# A minibinder for a Clostridioides transposase family protein

The binder covers a surface made mostly of β-strands and neighbouring loops on a transposase family protein from Clostridioides, possibly a single domain of it. All structures and binding effects here come from computer prediction, and none is measured.

Target: MYELNLPEFILIDTYIHMNSIIFYVKPKKKPSSCIYCGGILYKHASTKRCAKDINIGNKKVTITINATRFKCPECKSTFTQQFDSIDYRDKVTKRLINHIILEARKKPLEQIAFETGLSITTVKKIVNHQNPF

Starting binder: QKDITIIFIDVNEELKKKLKELAKKLLPYVKKYDDDGFEIEAVGNDLQLTFLEVKKEDEEKLRKEFEKALEKFLKENNVSKDKFLIILD

Folding the sequences together gives this model.
Amino acid sequence: MYELNLPEFILIDTYIHMNSIIFYVKPKKKPSSCIYCGGILYKHASTKRCAKDINIGNKKVTITINATRFKCPECKSTFTQQFDSIDYRDKVTKRLINHIILEARKKPLEQIAFETGLSITTVKKIVNHQNPF
Amino acid sequence: QKDITIIFIDVNEELKKKLKELAKKLLPYVKKYDDDGFEIEAVGNDLQLTFLEVKKEDEEKLRKEFEKALEKFLKENNVSKDKFLIILD
């Protein structure tokens, strides 16, 4: 049995296919009010988000999030639900970011990209964010 | 209502482009119910396609049409059936 250990999410199911594990999850909490006006939010639409996470053994890990877009009728805006543990720009968990930074001290970035299933461009971007200069 | 999620594992950029074109041919089945019925998400070397909130009366038809189109696509592009996973929510 594989454990996710990301407290923002509730595990719905686990799929194991080839050299991949997919954790199918839903958010533990949903937003209670609009951040701009405090108004009531309505479900606008379902959406799926996903992110790569740290490998388990030799298996690449993807988290697929059954998320919601919310609508605030007062502001006439929609919000995609966000999570602190996910970096949406690179579609990775923040713990995978930290793992990659540490691995970059030991390995060529090409090897890290191969092992994680991320593009070399994404891996380089992650490592370069460590050094903003 | 159910989401139908298809995940293609370890696909190159050319194959991703072709898979996106394939999925667009199936949009009429979903779009007739709502504008937000389909999503494409690229994650690393994987591609995830989701038909959102498919009505129960359309599930079997959409599944059959997609499986037929996918089988043809896999044959034409020499892609193993092992590269994809279908999830029904």
């Amino acid at each position: 049995m594989y454990e996710l250990n990301l407290p923002e999410f509730i595990l719905i199911d686990t799929y194991i296919h080839m050299n991949s594990i997919i954790f199918y999850v839903k958010p533990k909490k949903k937003p209670s009010s609009c951040i701009y006006c405090g108004g009531i939010l309505y479900k606008h639409a379902s959406t799926k988000r996903c992110a790569k996470d740290i490998n388990i053994g030799n298996k690449k890990v993807t988290i697929t999030i059954n998320a919601t877009r919310f609508k605030c009728p007062e502001c006439k805006s929609t919000f995609t639900q966000q999570f602190d543990s996910i970096d949406y720009r690179d579609k990775v968990t923040k713990r995978l970011i930290n793992h990659i930074i540490l691995e970059a001290r030991k390995k060529p970035l090409e090897q890290i990209a191969f092992e994680t299933g991320l593009s070399i461009t994404t891996v380089k971007k992650i490592v370069n964010h460590q050094n903003p200069f | 209502q159910k989401d139908i999620t298809i995940i293609f594992i370890d696909v190159n950029e050319e194959l991703k482009k072709k898979l996106k074109e394939l999925a667009k041919k199936l949009l009429p089945y979903v779009k007739k119910y709502d504008d937000d019925g389909f999503e494409i998400e690229a994650v690393g070397n994987d591609l995830q396609l989701t038909f959102l909130e498919v009505k129960k009366e359309d599930e079997e038809k959409l599944r059959k049409e997609f499986e037929k189109a996918l089988e043809k696509f896999l044959k034409e592009n020499n892609v193993s059936k092992d590269k994809f996973l279908i999830i029904l929510d």

Each candidate makes replacements in the binder and is compared with the incumbent, the best design so far.

## 1. Ile9Leu/Leu85Glu

Ile9, in the binder's first strand, rests on target His17, while Leu85, in the fourth, lies against target Tyr15 and His17. Replacing both is predicted to impair binding severely. No reliable bound arrangement emerges. Reshaping one hydrophobic side chain and charging the other may spoil their packing against these rings.

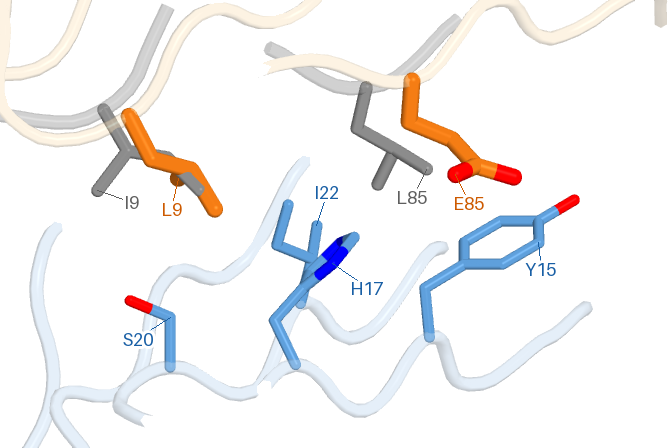
Ile9Leu/Leu85Glu near target Tyr15, His17 and Ile22, with old side chains gray, new ones orange and target residues blue. Here and below, any dashes link polar atoms that lie close in one sampled model; the text goes by what most predictions agree on, which may be fewer bonds.

## 2. Ile9Gln/Phe84Leu

Ile9 touches target His17, to which fourth-strand Phe84 makes a backbone hydrogen bond. This candidate is also predicted to impair binding greatly, and its placement is uncertain. Polar glutamine may suit the site poorly, though Leu84 could share the blame.

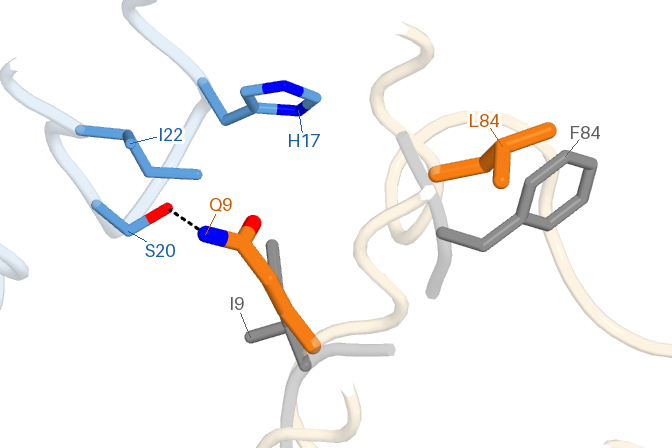
Ile9Gln/Phe84Leu beside target His17, Ser20 and Ile22.

## 3. Ile9Ala/Gln48Glu

Ile9 contacts target His17, and third-strand Gln48 hydrogen-bonds to target Thr64. The prediction is a large impairment of binding, with no dependable docking. Alanine offers less packing surface and glutamate cannot donate a hydrogen bond, so either could be responsible.

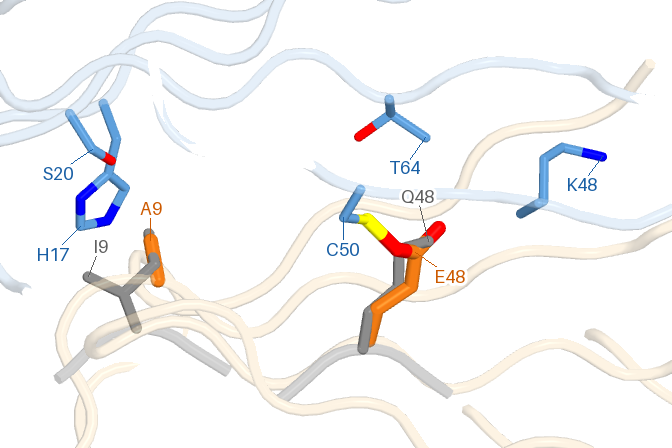
Ile9Ala/Gln48Glu with target His17, Lys48 and Thr64.

## 4. Asp89His

Asp89 ends the fourth strand, touching and hydrogen-bonding to target Tyr24. Histidine is predicted to improve binding, and this candidate becomes the incumbent. His89 stays against Tyr24 and hydrogen-bonds to target Asp13, although binder Phe84 loses its backbone bond. Removing a negative charge near Asp13 and placing a ring beside tyrosine plausibly both help.

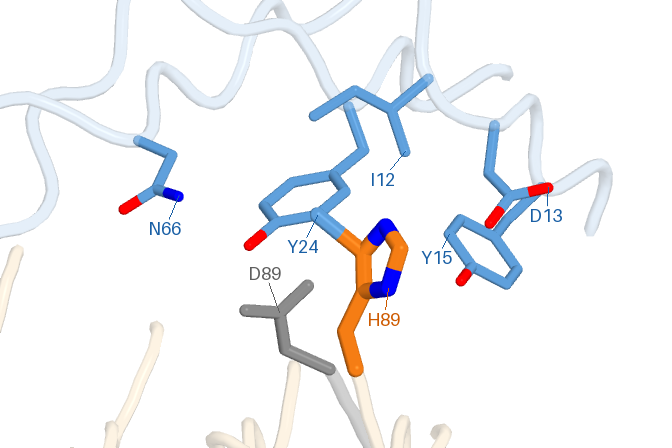
Asp89His among target Asp13, Tyr15 and Tyr24.

## 5. Asn45Asp

Loop residue Asn45 forms a backbone-to-backbone hydrogen bond with target Gly117. Aspartate leaves predicted binding essentially unchanged, so the incumbent stays. Asp45 keeps that bond and adds salt bridges to target Lys52 and Lys60. Exposed ion pairs may barely repay the cost of displacing water.

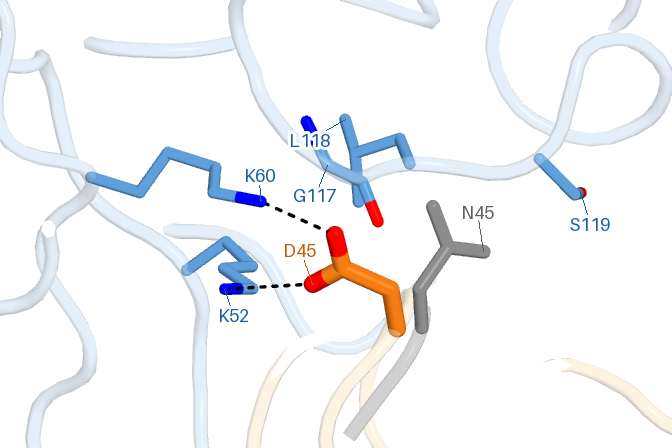
Asn45Asp near target Lys52, Lys60 and Gly117.

## 6. Glu39Asp/Lys83Met

Second-strand Glu39 hydrogen-bonds to target Thr47 and the backbone of target Lys48, while loop residue Lys83 only grazes target His17. The pair is predicted to impair binding. Asp39 preserves the same interactions and Met83 has no lasting target contact, leaving the decline unexplained.

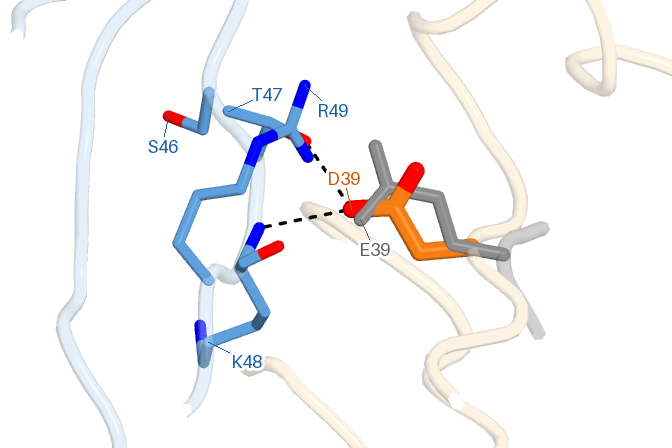
Glu39Asp beside target Thr47 and Lys48.

## 7. Asn45Asp/Leu47Phe

Asn45 bonds to the backbone of target Gly117, whereas third-strand Leu47 has no consistent target contact. Together the replacements are predicted to improve binding, and both are carried forward.

Asp45 again pairs with target Lys52 and Lys60. Binder Asp10 now reaches Lys60 too, and Ile9 meets target Met18, while binder Asp46 loses its bridge to Lys52. Since Asn45Asp alone made little difference, Phe47 probably matters, alone or with Asp45. It stays off the target and may act through the binder's own packing.

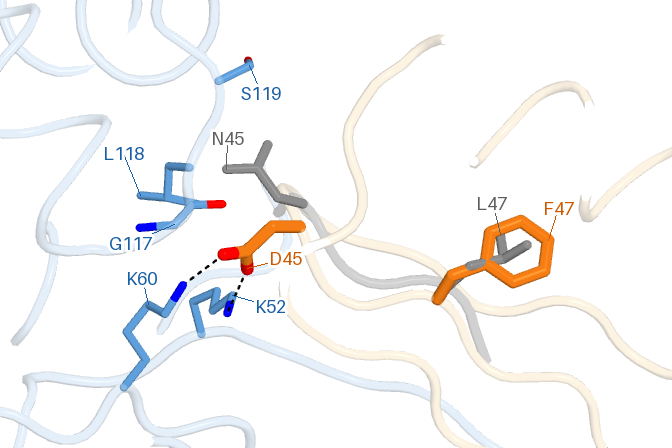
Asn45Asp/Leu47Phe, with target Lys52, Lys60 and Gly117.

## 8. Val11Gln/Leu27Gly

Neither Val11, in a loop, nor Leu27, in the first helix, keeps contact with the target. Their replacement is predicted to impair binding sharply. The new residues also stay clear of it. Damage to the binder's fold is a plausible cause, since glycine removes hydrophobic bulk and tends to destabilize helices.

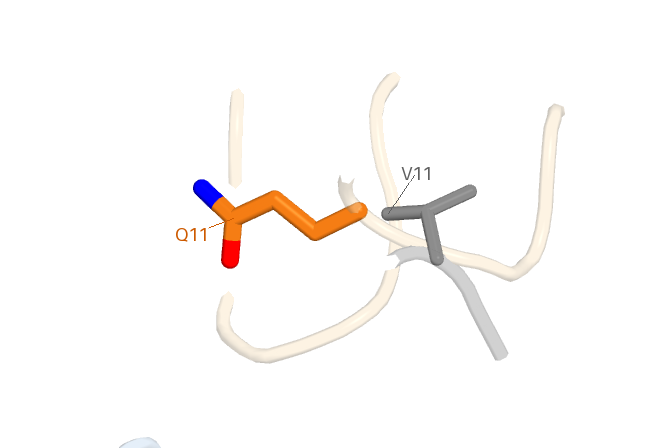
Val11Gln, with no target residue close enough to draw.

## 9. Asp3Gln/Val43Gln

First-strand Asp3 forms a salt bridge with target Lys48, and second-strand Val43 nestles against target Cys50, Lys52 and Lys91. The glutamines are predicted to impair binding. Gln3 makes only a hydrogen bond to Lys48. Gln43 leaves Cys50 and Lys52, touching target Leu118 and bonding to the backbone of target Asp90 and Lys91. These polar contacts apparently fail to offset the lost charge pairing and packing.

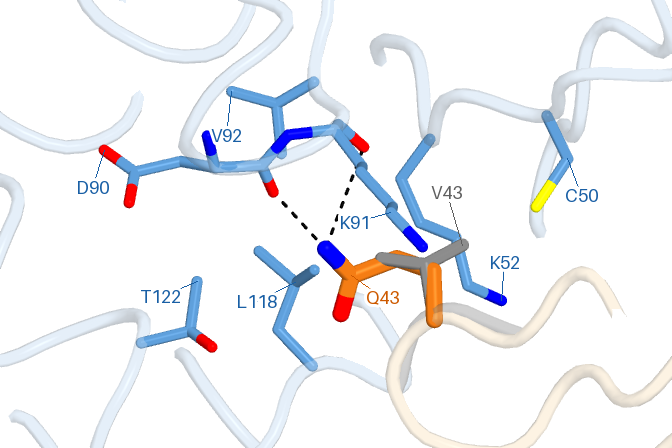
Val43Gln amid target Cys50, Asp90, Lys91 and Leu118.

## 10. Ile9Thr/Ile87Gln

Ile9 now touches target His17, Met18 and Ser20, and fourth-strand Ile87 leans on target Tyr15. This combination is predicted to impair binding. Thr9 keeps His17 and Ser20 but loses Met18, while Gln87 stays on Tyr15. Threonine branches like isoleucine but is smaller and more polar, so thinner hydrophobic cover may contribute.

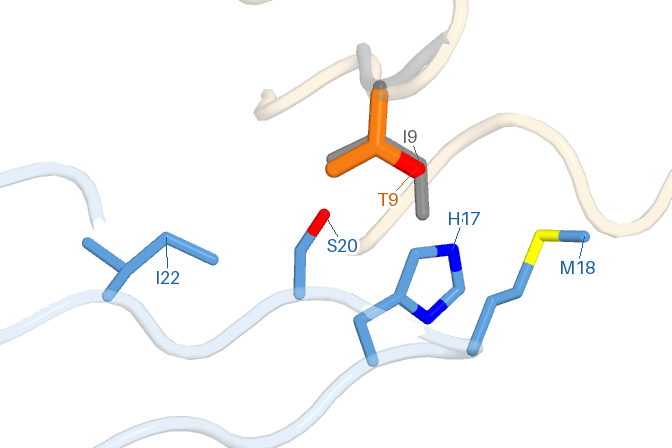
Ile9Thr near target His17, Met18 and Ser20.

## 11. Asp10Arg/Asp45Glu

Loop residues Asp10 and Asp45 both pair with target Lys60, and Asp45 also engages target Lys52 and Gly117. Predicted binding is heavily impaired, and no trustworthy complex results. Arginine probably repels Lys60, while the longer glutamate may fit its loop poorly.

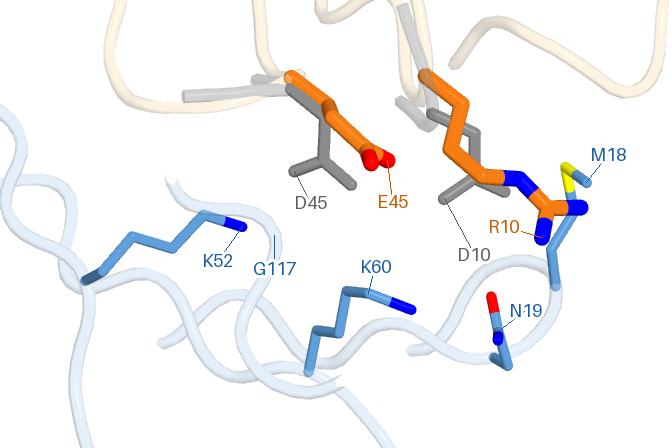
Asp10Arg/Asp45Glu with target Lys52, Lys60 and Gly117.

## 12. Ile7Phe/Ile87Arg

First-strand Ile7 sits on target Ile22, and Ile87 on target Tyr15. The replacements are predicted to improve binding, giving a new incumbent. Phe7 spans target Tyr15, Ile22 and Thr64, while Arg87 remains against Tyr15. The broader ring may fill space better, and arginine can lie along an aromatic face, but their contributions cannot be separated. Binder His89 loses its bond to target Asp13, which therefore seems dispensable.

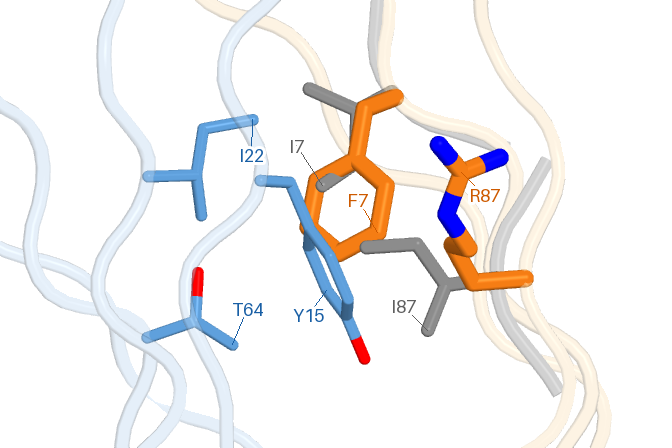
Ile7Phe/Ile87Arg against target Tyr15, Ile22 and Thr64.

## 13. Ala42Pro/Val43Ala

In the second strand, Ala42 makes a backbone hydrogen bond to target Lys91, and Val43 contacts target Cys50, Lys52 and Lys91. The candidate is predicted to impair binding. Pro42 retains the bond, while Ala43 no longer reaches Lys52. Proline may strain the strand, or the smaller alanine may pack less well.

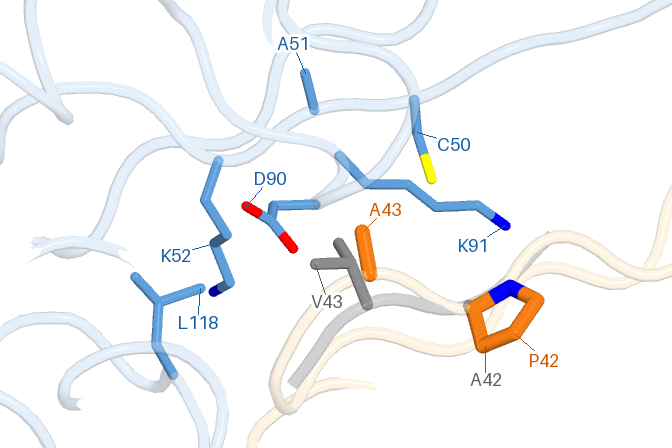
Ala42Pro/Val43Ala beside target Cys50, Lys52 and Lys91.

## 14. Val43Ala/Leu85Phe

Val43 lies against target Cys50, Lys52 and Lys91, and Leu85 against target Tyr15 and His17. Predicted binding holds about level, and the incumbent remains. Ala43 touches target Cys50 and Ala51, while Phe85 extends its contacts to target Ile22. Alanine thus appears tolerable, casting suspicion on the proline in candidate 13, unless Phe85 masks a loss here.

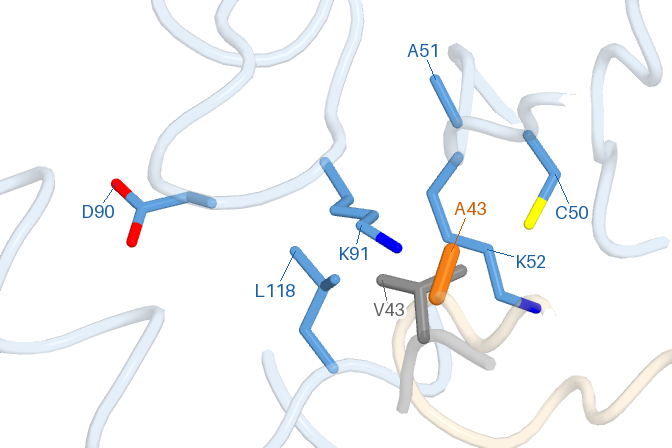
Val43Ala near target Cys50, Ala51 and Lys52.

## 15. Glu39Tyr/His89Leu

Glu39 bonds to target Thr47 and the backbone of target Lys48. His89 now hydrogen-bonds to target Tyr15 and rests on target Tyr24. There is no appreciable change in predicted binding, and neither replacement is kept. Tyr39 loses the Thr47 bond but keeps the backbone one and lies against both residues. Leu89 touches Tyr24 and Lys48. Added packing may balance the lost hydrogen bonds.

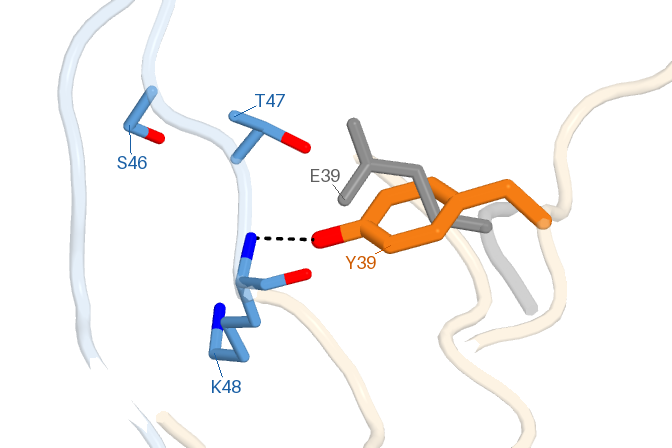
Glu39Tyr alongside target Thr47 and Lys48.

## 16. Phe84His

Phe84 meets target His17 through a backbone hydrogen bond. Histidine is predicted to impair binding. His84 has no stable target contact, binder Phe7 shifts off target Tyr15 and Thr64, and Ile9 leaves target Met18. Candidate 4 fared well without the backbone bond, so the likelier cause is that a more polar ring unsettles the binder's packing.

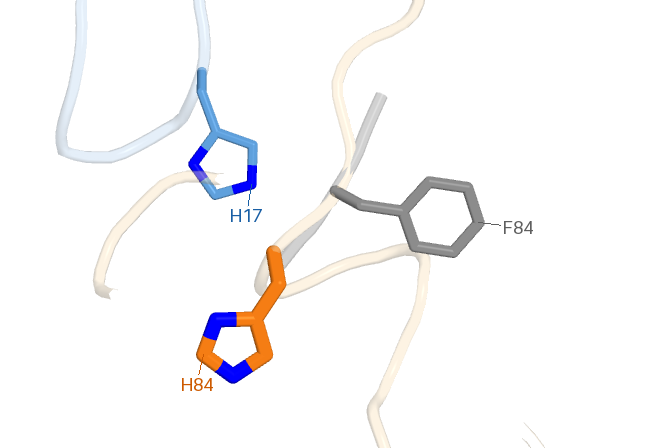
Phe84His next to target His17.

## 17. Phe7Asn/Glu41His

Phe7 covers target Tyr15, Ile22 and Thr64, while second-strand Glu41 forms salt bridges with target Arg49 and Lys91. Changing both is predicted to impair binding. Asn7 keeps Ile22 and hydrogen-bonds to target Tyr24 but gives up Tyr15 and Thr64. His41 touches target Lys48 and Cys50 and makes no salt bridges. Lost aromatic packing and lost charge pairing could each contribute.

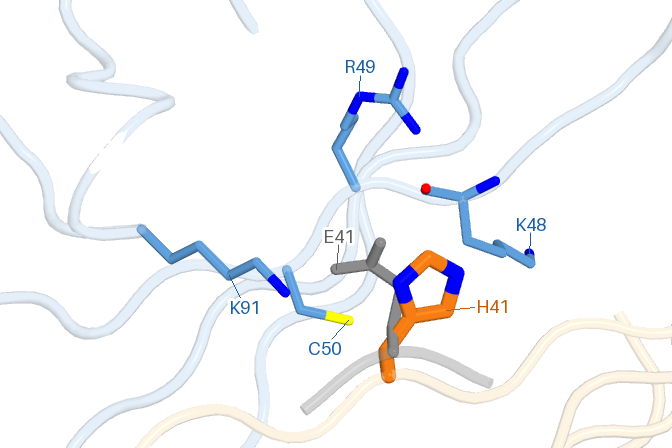
Glu41His among target Lys48, Arg49, Cys50 and Lys91.

## What this target wants

The best design is candidate 12, carrying Ile7Phe/Asn45Asp/Leu47Phe/Ile87Arg/Asp89His. It is predicted to bind far better than the start, with a confidently modelled interface.

Final binder: QKDITIFFIDVNEELKKKLKELAKKLLPYVKKYDDDGFEIEAVGDDFQLTFLEVKKEDEEKLRKEFEKALEKFLKENNVSKDKFLIRLH

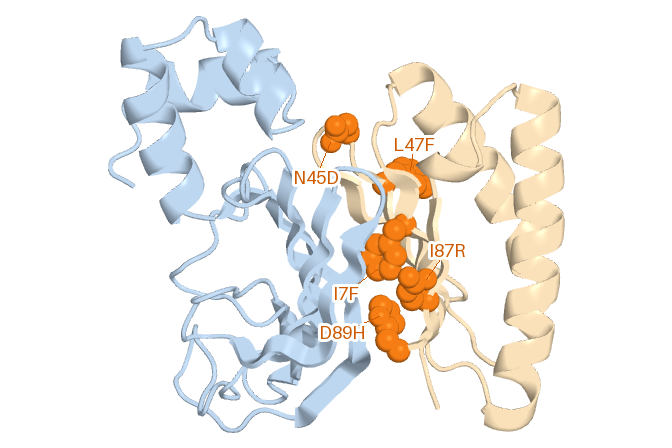
The final complex, with the target pale blue, the binder pale orange and side chains that differ from the start as orange spheres.

Over target Tyr15, His17, Ile22 and Tyr24, the predictions favor substantial packing side chains: binder Phe7, Ile9, leucine or phenylalanine at 85, Arg87, and histidine rather than aspartate at 89. Every candidate replacing Ile9 fares worse, though each has a second replacement.

Facing the target's basic residues, they favor acids: binder Asp3 at Lys48, Glu41 at Arg49 and Lys91, and Asp10 and Asp45 at Lys60, with Asp45 also reaching Lys52. Extra salt bridges alone do not guarantee a predicted gain. A compact nonpolar residue at binder position 43 suits target Cys50.

The predictions also favor keeping binder Phe47 and Phe84, which probably support the interface from within. The replacements to avoid, on evidence mostly from pairs, are polar residues at binder positions 7, 9 and 84, a positive charge near target Lys60, proline in the second strand and glycine in the first helix.